Designing a nanobody against an HNH endonuclease

Target, an HNH endonuclease: MTPKKKDRITSIKNSSKKKKLENPDLSGFFRLMLEELSTIRMSMTGKAIHFPTVCNVCHILPKRLYKSVATCRDNIVFLHESEHTVFDMYLDRMEFDKLETEFPFVWKYAVKKVLDMESRGMIKERGRLIIEIIDRYDRRKD

Starting nanobody, numbered sequentially along the chain like the target: QVQLQESGGGLVQPGGSLRLSCAASGTYFLYGPMGWYRQAPGKERELVASISYVGNTNYAESVEGRFTISRDNVKNTLYLQMNSLKPEDTAMYYCRDFYEQSWGQGTQVTVSS

Modelled complex:
């Protein structure tokens, strides 16, 4: 994924209309994530995030390919902008060794969340990434 | 889930000190960042200080130089040393694990003459 192809959030264009959201649309979801990150102001690697933007809200399973979990909080990690591009690159290329060594806490967290979502039947898509994560990390298949 | 229990709050004079503790328990060990937040009546909860597993810290501008966050990874305990306390530090203080989104019950700090 390149920065030029990142999906743009329209959360600032959200209507002021109130409605109950148990499953918010993508723009509403990003607004909620930015509200959370504005409270935290720290990436999952410990770097300060002074001005949160959508560039800091990173999907573990890419939202374009895994629509069933695109608005799932468990599918999100918060990263500094400089880390997000590198994390996405390793993930896209399935360089799991580099994720393990360069993002050890973030990747351990991400794998746990993906496997939890999988065990709950939340992930409907069977793309290469979910298959490779299950094959490498799911010890319950033993 | 991680369970968090804060302690160490109380009533103190301006200029005084308190040390808050947050014991983390559960079925697994915490490896992510943790933080202290506070909420004064009628205000939003705000981040006071955070610390990564390896010890990198961040502080709100209003407390920098007066508060020190630390963690004991063997005891799974988070600390906040608060010195030179001011009346505006009066709040309920909460610890938080950033990744499990767990909050403790809070401990009250009241700074008044």
């Amino acid at each position: 994924m390149t920065p030029k192809k990142k999906d743009r959030i329209t959360s600032i264009k959200n209507s002021s209309k109130k409605k109950k959201l148990e499953n918010p649309d993508l723009s509403g979801f990003f607004r909620l994530m930015l509200e959370e990150l504005s409270t935290i102001r720290m990436s999952m690697t410990g770097k300060a995030i002074h001005f949160p933007t959508v560039c800091n809200v990173c999907h573990i399973l890419p939202k374009r390919l895994y629509k069933s979990v695109a608005t799932c909080r468990d599918n999100i990690v918060f990263l500094h902008e400089s880390e997000h591009t590198v994390f996405d690159m390793y993930l896209d290329r399935m360089e799991f060794d580099k994720l393990e060594t360069e993002f050890p806490f973030v990747w351990k967290y991400a794998v746990k969340k993906v496997l939890d979502m999988e065990s709950r039947g939340m992930i409907k898509e069977r793309g290469r990434l979910i298959i490779e994560i299950i094959d490498r990390y799911d010890r319950r298949k033993d | 889930q991680v369970q968090l229990q804060e302690s160490g709050g109380g009533l103190v004079q301006p200029g005084g000190s308190l040390r808050l503790s947050c014991a983390a328990s559960g079925t697994y060990f915490l490896y992510g960042p943790m933080g202290w937040y506070r909420q004064a009546p009628g205000k939003e909860r705000e981040l006071v200080a955070s610390i990564s597993y390896v010890g990198n810290t961040n502080y709100a501008e209003s407390v920098e130089g007066r508060f020190t966050i630390s963690r004991d990874n063997v005891k799974n305990t988070l600390y906040l040393q608060m010195n030179s306390l001011k009346p505006e530090d009066t709040a309920m203080y909460y610890c938080r694990d950033f990744y499990e989104q767990s909050w403790g019950q809070g401990t009250q700090v009241t700074v008044s003459s």

All structures and outcomes here are computed predictions, and none comes from a binding measurement.

1. Q: How does the nanobody fare with Tyr31→Phe/Ser52→Trp, in CDR1 and CDR2?

A: The pair scores below the starting design, which remains the template. Tyr31 rested against the target's Phe105, and Ser52 only grazed the target's Met42 and Gly46. The mutant cannot be placed reliably, so its contacts are unknown. Tryptophan may be too bulky here, but its effect cannot be separated from the loss of the tyrosine hydroxyl.

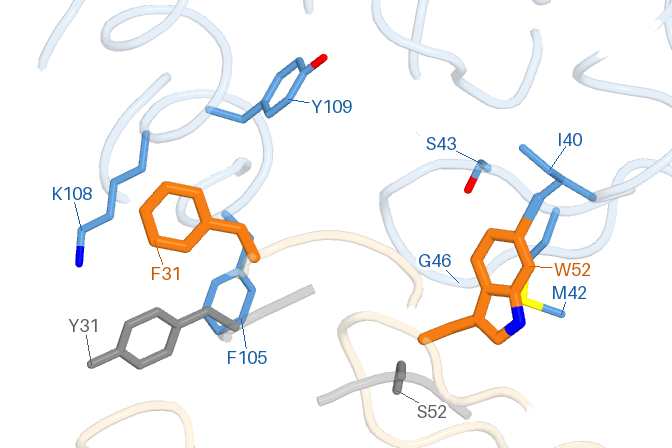
Tyr31→Phe/Ser52→Trp near the target's Met42, Gly46 and Phe105, with old side chains in gray, new ones in orange and target residues in blue. Each close-up shows one of several predicted models, with close polar atoms joined by dashes; a bond that most other predictions lack is treated as absent in the text.

2. Q: What does Phe98→Tyr/Gln101→Arg do in CDR3?

A: The calculation favors it, and it becomes the template. The pose shifts, and position 98 trades the target's Ile40 and Met42 for Ser43, Met44 and Phe78, hydrogen-bonding to the Phe78 backbone. Gln101 lay against the target's Arg73; Arg101 stays near that positive charge but forms a salt bridge with the target's Glu36, replacing the one from the binder's Arg96. Framework Tyr37 also gains a hydrogen bond to the target's Ile40 backbone. This step cannot divide the credit between the mutations.

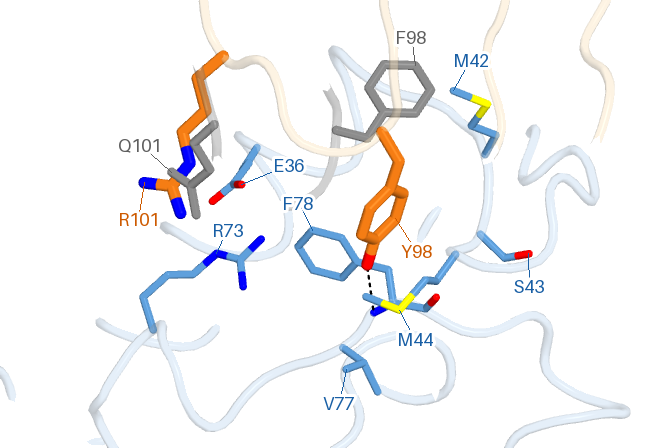
Phe98→Tyr/Gln101→Arg with the target's Glu36, Ser43, Met44, Arg73 and Phe78.

3. Q: What follows from Arg101→Asn in CDR3?

A: It is disfavored, and the template stands. Arginine reached the target's Glu36 with a salt bridge, whereas the asparagine variant yields no dependable pose. A short, neutral amide probably cannot replace that long, charged side chain.

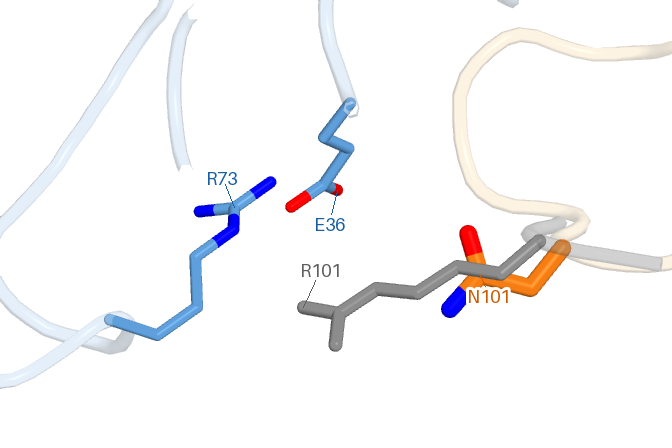
Arg101→Asn beside the target's Glu36 and Arg73.

4. Q: How does Phe29→Leu/Tyr98→Arg, in CDR1 and CDR3, compare?

A: It scores far below the template and is dropped. Phe29 touched the target's Tyr109, while Tyr98 lay against the target's Ser43, Met44 and Phe78. The mutant's placement is too uncertain to read. Losing both rings or putting a charge on a largely nonpolar patch could be responsible.

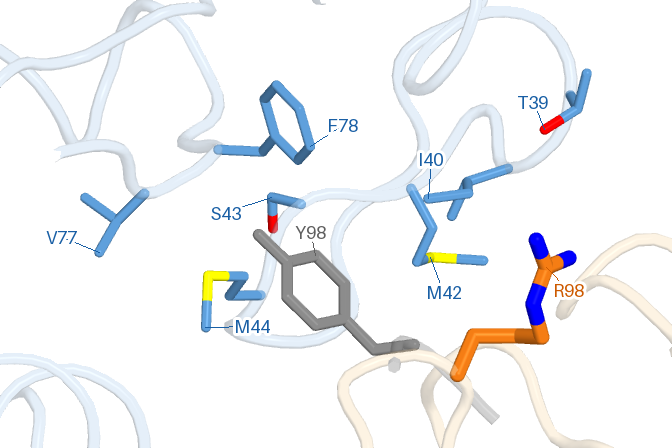
The Tyr98→Arg mutation with the target's Ser43, Met44 and Phe78.

5. Q: What is the effect of Arg96→Trp, at the base of CDR3?

A: Tryptophan is favored and enters the template. Arg96, without its original salt bridge since step 2, was hydrogen-bonded to the target's Thr39. Trp96 instead sits against the target's Ile40, joined there by framework Trp103, while the binder's Ser50 gains contact with the target's Met42. A broad nonpolar ring likely suits this helical isoleucine better than a charged group does.

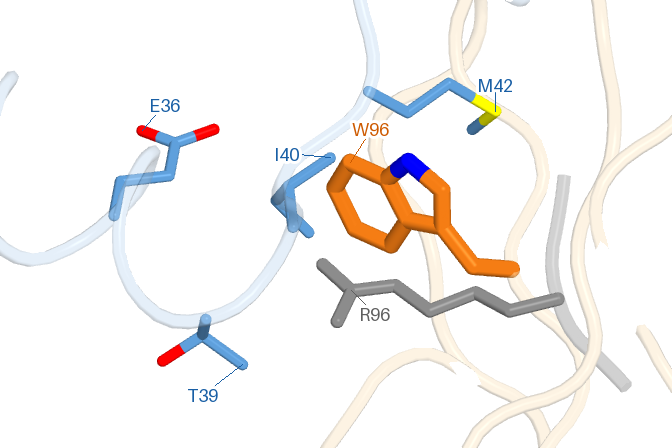
Arg96→Trp near the target's Glu36, Thr39, Ile40 and Met42.

6. Q: What happens with Tyr28→Asp in CDR1?

A: It scores about level with the template and is not kept. Neither side chain touches the target consistently, which may explain why so different a residue matters so little. Elsewhere, the binder's Val54 leaves the target's Phe105, and Tyr98 moves its hydrogen bond from the target's Phe78 backbone to that of Met42.

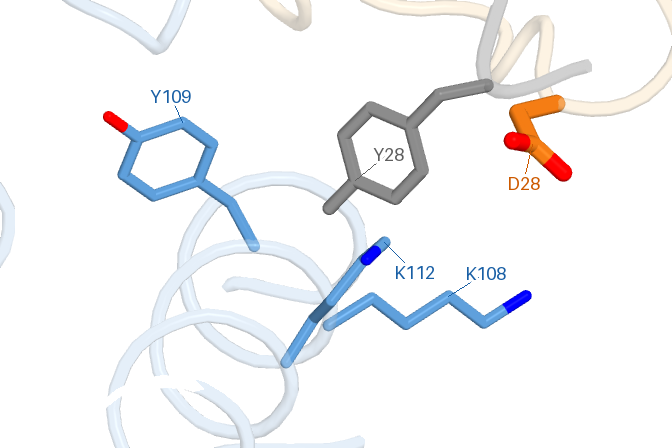
Tyr28→Asp with the target's Lys108, Tyr109 and Lys112.

7. Q: Where does Pro33→Tyr/Ser50→Tyr, in CDR1 and CDR2, leave the design?

A: Far below the template, so both mutations are discarded. Tyr33 keeps proline's contacts with the target's Met42, Met44 and Thr45 and adds a hydrogen bond to the Thr45 backbone, but loses Gly46. Tyr50 still touches the target's Met42 but lacks serine's hydrogen bond to the Gly46 backbone. Framework Leu47 also parts from the target's Arg41. The rings may crowd this target loop, though neither is tested alone.

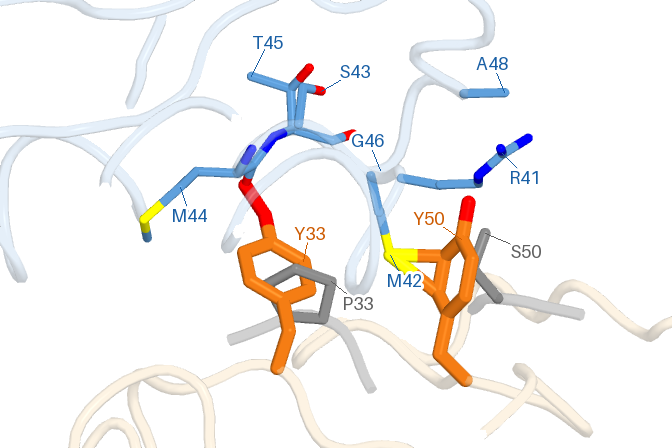
Pro33→Tyr/Ser50→Tyr along the target loop containing Met42, Met44, Thr45 and Gly46.

8. Q: What does the calculation make of Arg101→Pro in CDR3?

A: It disfavors the mutation, and arginine stays. In the current template, Arg101 forms its salt bridge with the target's Asp74 and leans on Arg73, despite the positive charges of Arg73 and nearby Lys113. Proline makes no lasting contact. Around the target's Phe105, the binder's Tyr53 and Val54 give way to Pro33 and Tyr98. Losing the salt bridge is a plausible cause, and proline may also constrain the loop.

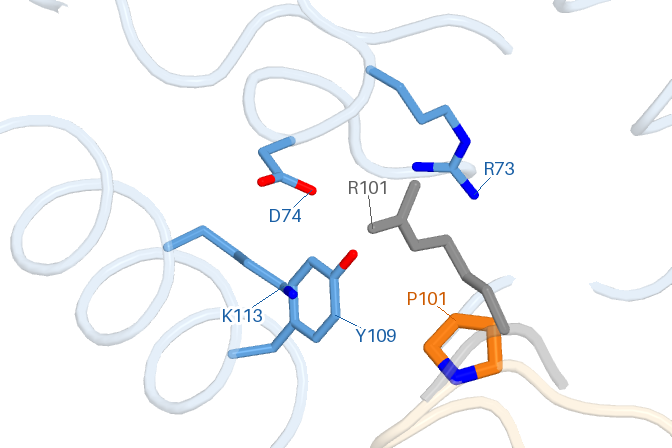
Arg101→Pro near the target's Arg73, Asp74, Tyr109 and Lys113.

9. Q: How does Tyr31→Asn/Ser50→Asp, in CDR1 and CDR2, turn out?

A: The pair is strongly disfavored and is not adopted. Tyr31 lay against the target's Phe105 and Lys108; Ser50 touched the target's Met42 and hydrogen-bonded to the Gly46 backbone. No trustworthy pose emerges for the mutant. Asparagine gives up an aromatic surface and aspartate puts a charge beside a methionine, so either could be costly.

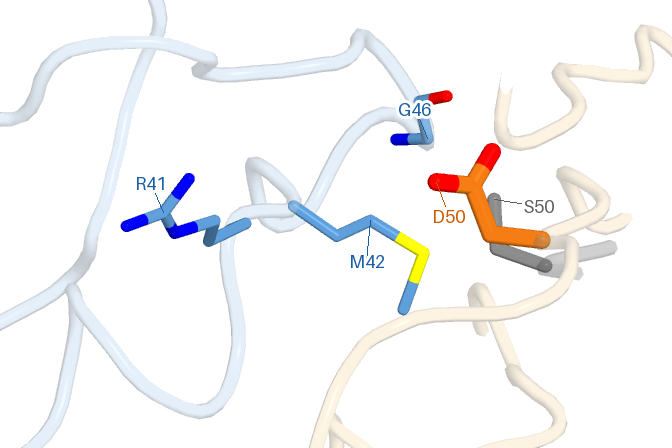
The Ser50→Asp mutation with the target's Arg41, Met42 and Gly46.

10. Q: What comes of Tyr98→Leu in CDR3?

A: Leucine scores far below tyrosine, leaving the template unchanged. Tyr98 touched the target's Met42, Ser43, Met44 and Phe78 and hydrogen-bonded to the Phe78 backbone. Leu98 reaches only the target's Ile40 and Met44, while framework Leu47 and Trp103 lose the target's Arg41 and Thr39, respectively. Its branched shape may fit poorly and unsettle the neighboring framework.

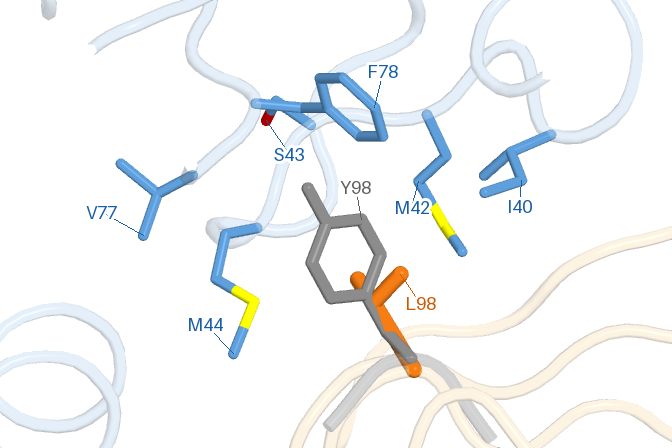
Tyr98→Leu among the target's Ile40, Met42, Ser43, Met44 and Phe78.

11. Q: And Tyr98→Trp, at the same position?

A: The calculation rates the two about equally, so tyrosine stays. Trp98 touches the same target residues plus Ile40 and Phe105, and hydrogen-bonds to the backbone of Met42 and Ser43 instead of Phe78. Meanwhile the binder's Pro33 trades the target's Met42 for Phe105, Leu47 loses the target's Arg41, and Tyr53 loses Phe105. The larger ring's gains may be offset by these losses.

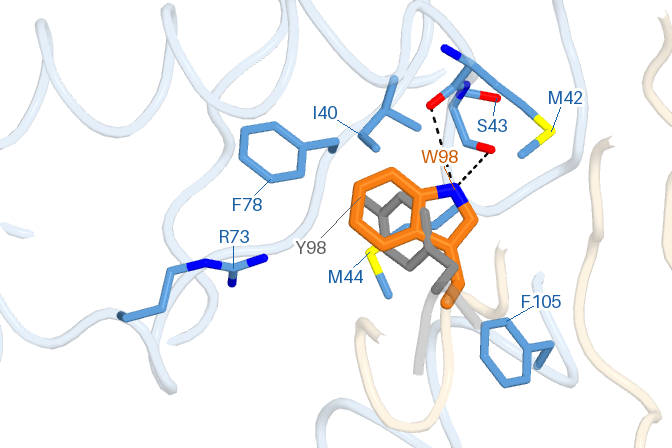
Tyr98→Trp with the target's Ile40, Met42, Ser43, Met44, Phe78 and Phe105.

12. Q: How does Arg101→Ile in CDR3 fare?

A: It is heavily disfavored and set aside. Isoleucine gives up the salt bridge to the target's Asp74 and finds no stable partner. The pose shifts, separating the binder's Leu47 from the target's Arg41 and Val54 from the target's Phe105. Together with asparagine and proline, this suggests that arginine's reach and charge help anchor the nanobody.

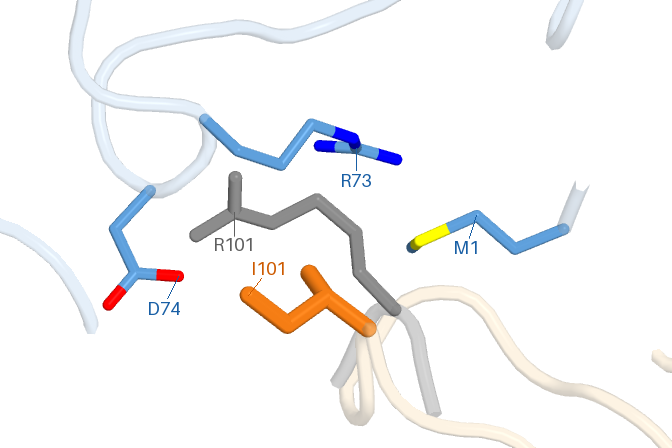
Arg101→Ile near the target's Arg73 and Asp74, with the old binder laid onto the new pose.

13. Q: What does Tyr98→Ala do in CDR3?

A: Alanine scores above tyrosine and is carried into the template. Of tyrosine's target partners it keeps only Met44, and the backbone hydrogen bond is gone, but the binder's Arg101 gains a hydrogen bond to the target's Tyr109. A small residue may let CDR3 settle differently. Since leucine fared so poorly, smaller is not always better, and the contacts do not fully explain the order.

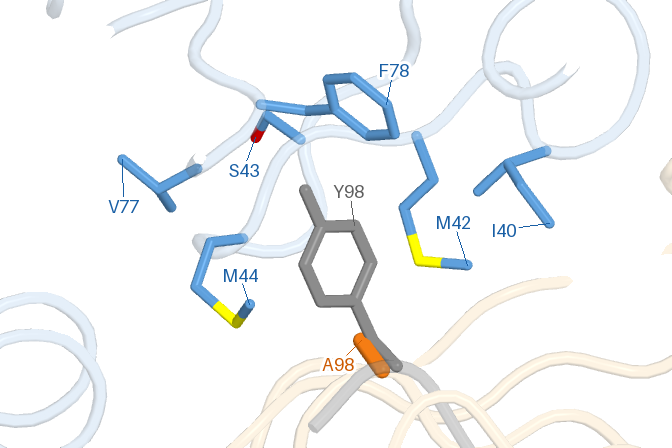
Tyr98→Ala with the target's Met42, Ser43, Met44 and Phe78.

14. Q: What is the outcome of Tyr28→Phe/Ala98→Tyr, in CDR1 and CDR3?

A: The pair scores below the template and is not retained. Position 28 stays clear of the target with either ring. Tyr98 extends beyond the target's Met44 to Ile40, Met42, Ser43 and Phe78, hydrogen-bonding to the Met42 backbone, and the binder's Tyr99 gains backbone hydrogen bonds too. However, Arg101 loses its bond to the target's Tyr109, and framework Leu47 and Trp103 lose contacts. This fits step 13, though Phe28 may contribute.

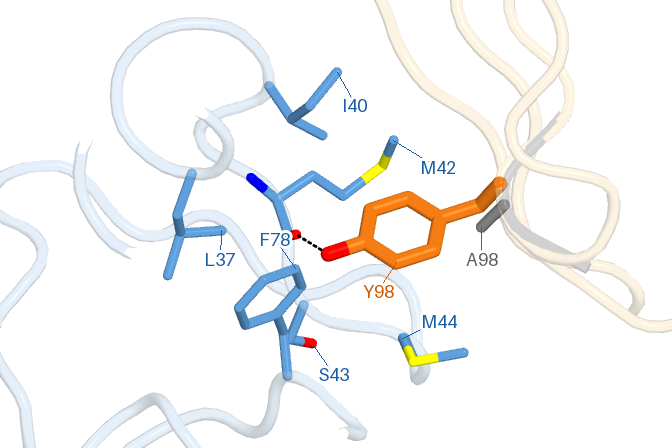
The Ala98→Tyr mutation with the target's Ile40, Met42, Ser43, Met44 and Phe78.

15. Q: How does Pro33→Thr in CDR1 compare?

A: It makes no clear difference, and proline stays. Threonine keeps the target's Met42 and Met44 and adds a hydrogen bond to the Met44 backbone, but loses Thr45 and Gly46. The binder's Tyr53 picks up the target's Thr45 and Pro104, while Val54 and Ala98 lose contacts. Either compact side chain seems to fit against this loop.

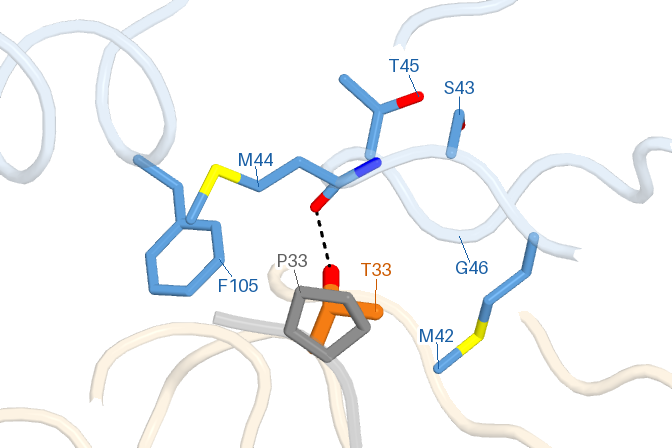
Pro33→Thr beside the target's Met42, Met44, Thr45 and Gly46.

16. Q: What happens when Pro33→Thr/Ala98→Tyr are combined?

A: The pair scores roughly on a par with the template, which is kept. Thr33 again gives up the target's Thr45 and Gly46 and bonds to the Met44 backbone. Tyr98 covers far more of the target than alanine did, including Ile40, Met42 and Phe78, and both new residues touch the target's Phe105. The binder's Tyr31 also gains a hydrogen bond to the target's Lys108. Tyrosine's cost may depend on its neighbors, but the contacts do not settle why this pair breaks even.

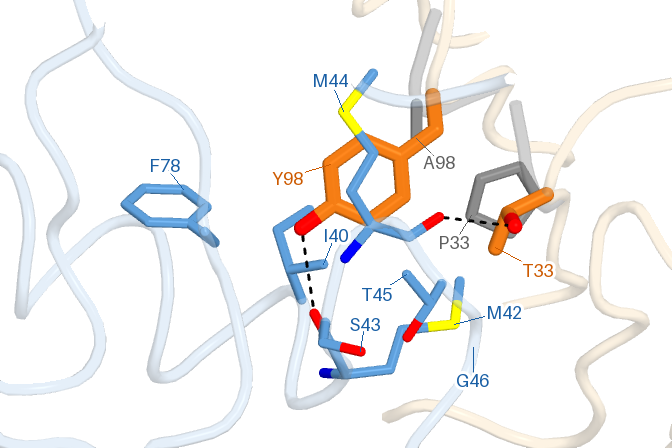
Pro33→Thr/Ala98→Tyr with the target's Ile40, Met42, Met44, Thr45 and Phe78.

The best design is the template from step 13, which carries Arg96→Trp/Phe98→Ala/Gln101→Arg. It scores far above the starting nanobody, and its interface is predicted with confidence.

Final sequence: QVQLQESGGGLVQPGGSLRLSCAASGTYFLYGPMGWYRQAPGKERELVASISYVGNTNYAESVEGRFTISRDNVKNTLYLQMNSLKPEDTAMYYCWDAYERSWGQGTQVTVSS

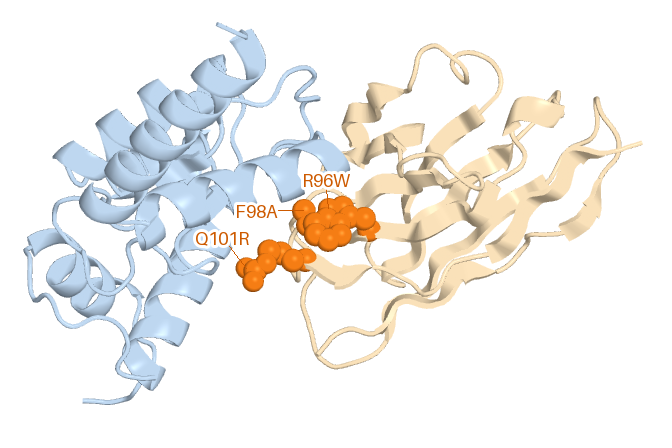
The whole final complex, with the target in pale blue, the binder in pale orange and side chains that differ from the start as orange spheres.

Against this target, the predictions favor a large nonpolar ring at binder position 96, covering the target's Ile40 alongside framework Tyr37 and Trp103. At 101 they favor arginine, which reaches the target's Asp74 and Tyr109; asparagine, proline and isoleucine are all disfavored. At 98 they favor alanine against the target's Met44, with tyrosine and tryptophan workable and leucine best avoided.

The target loop from Arg41 to Gly46 is met by the binder's Leu47, Asn58, a small Ser50 and a compact residue at 33, either proline or threonine. The binder's Tyr31, Tyr53 and Val54 gather on the target's Phe105, while Tyr99 rests on the target's Tyr109 and Glu100 pairs with its Lys112, although none of these is varied alone. Position 28 appears to matter little.

Evidence from paired mutations only also argues for caution about replacing Phe29 or Tyr31, adding bulk at 33, 50 or 52, and placing a charge at 50 or 98. Overall, the predictions favor side chains that fit without displacing their neighbors over those that simply touch more of the target.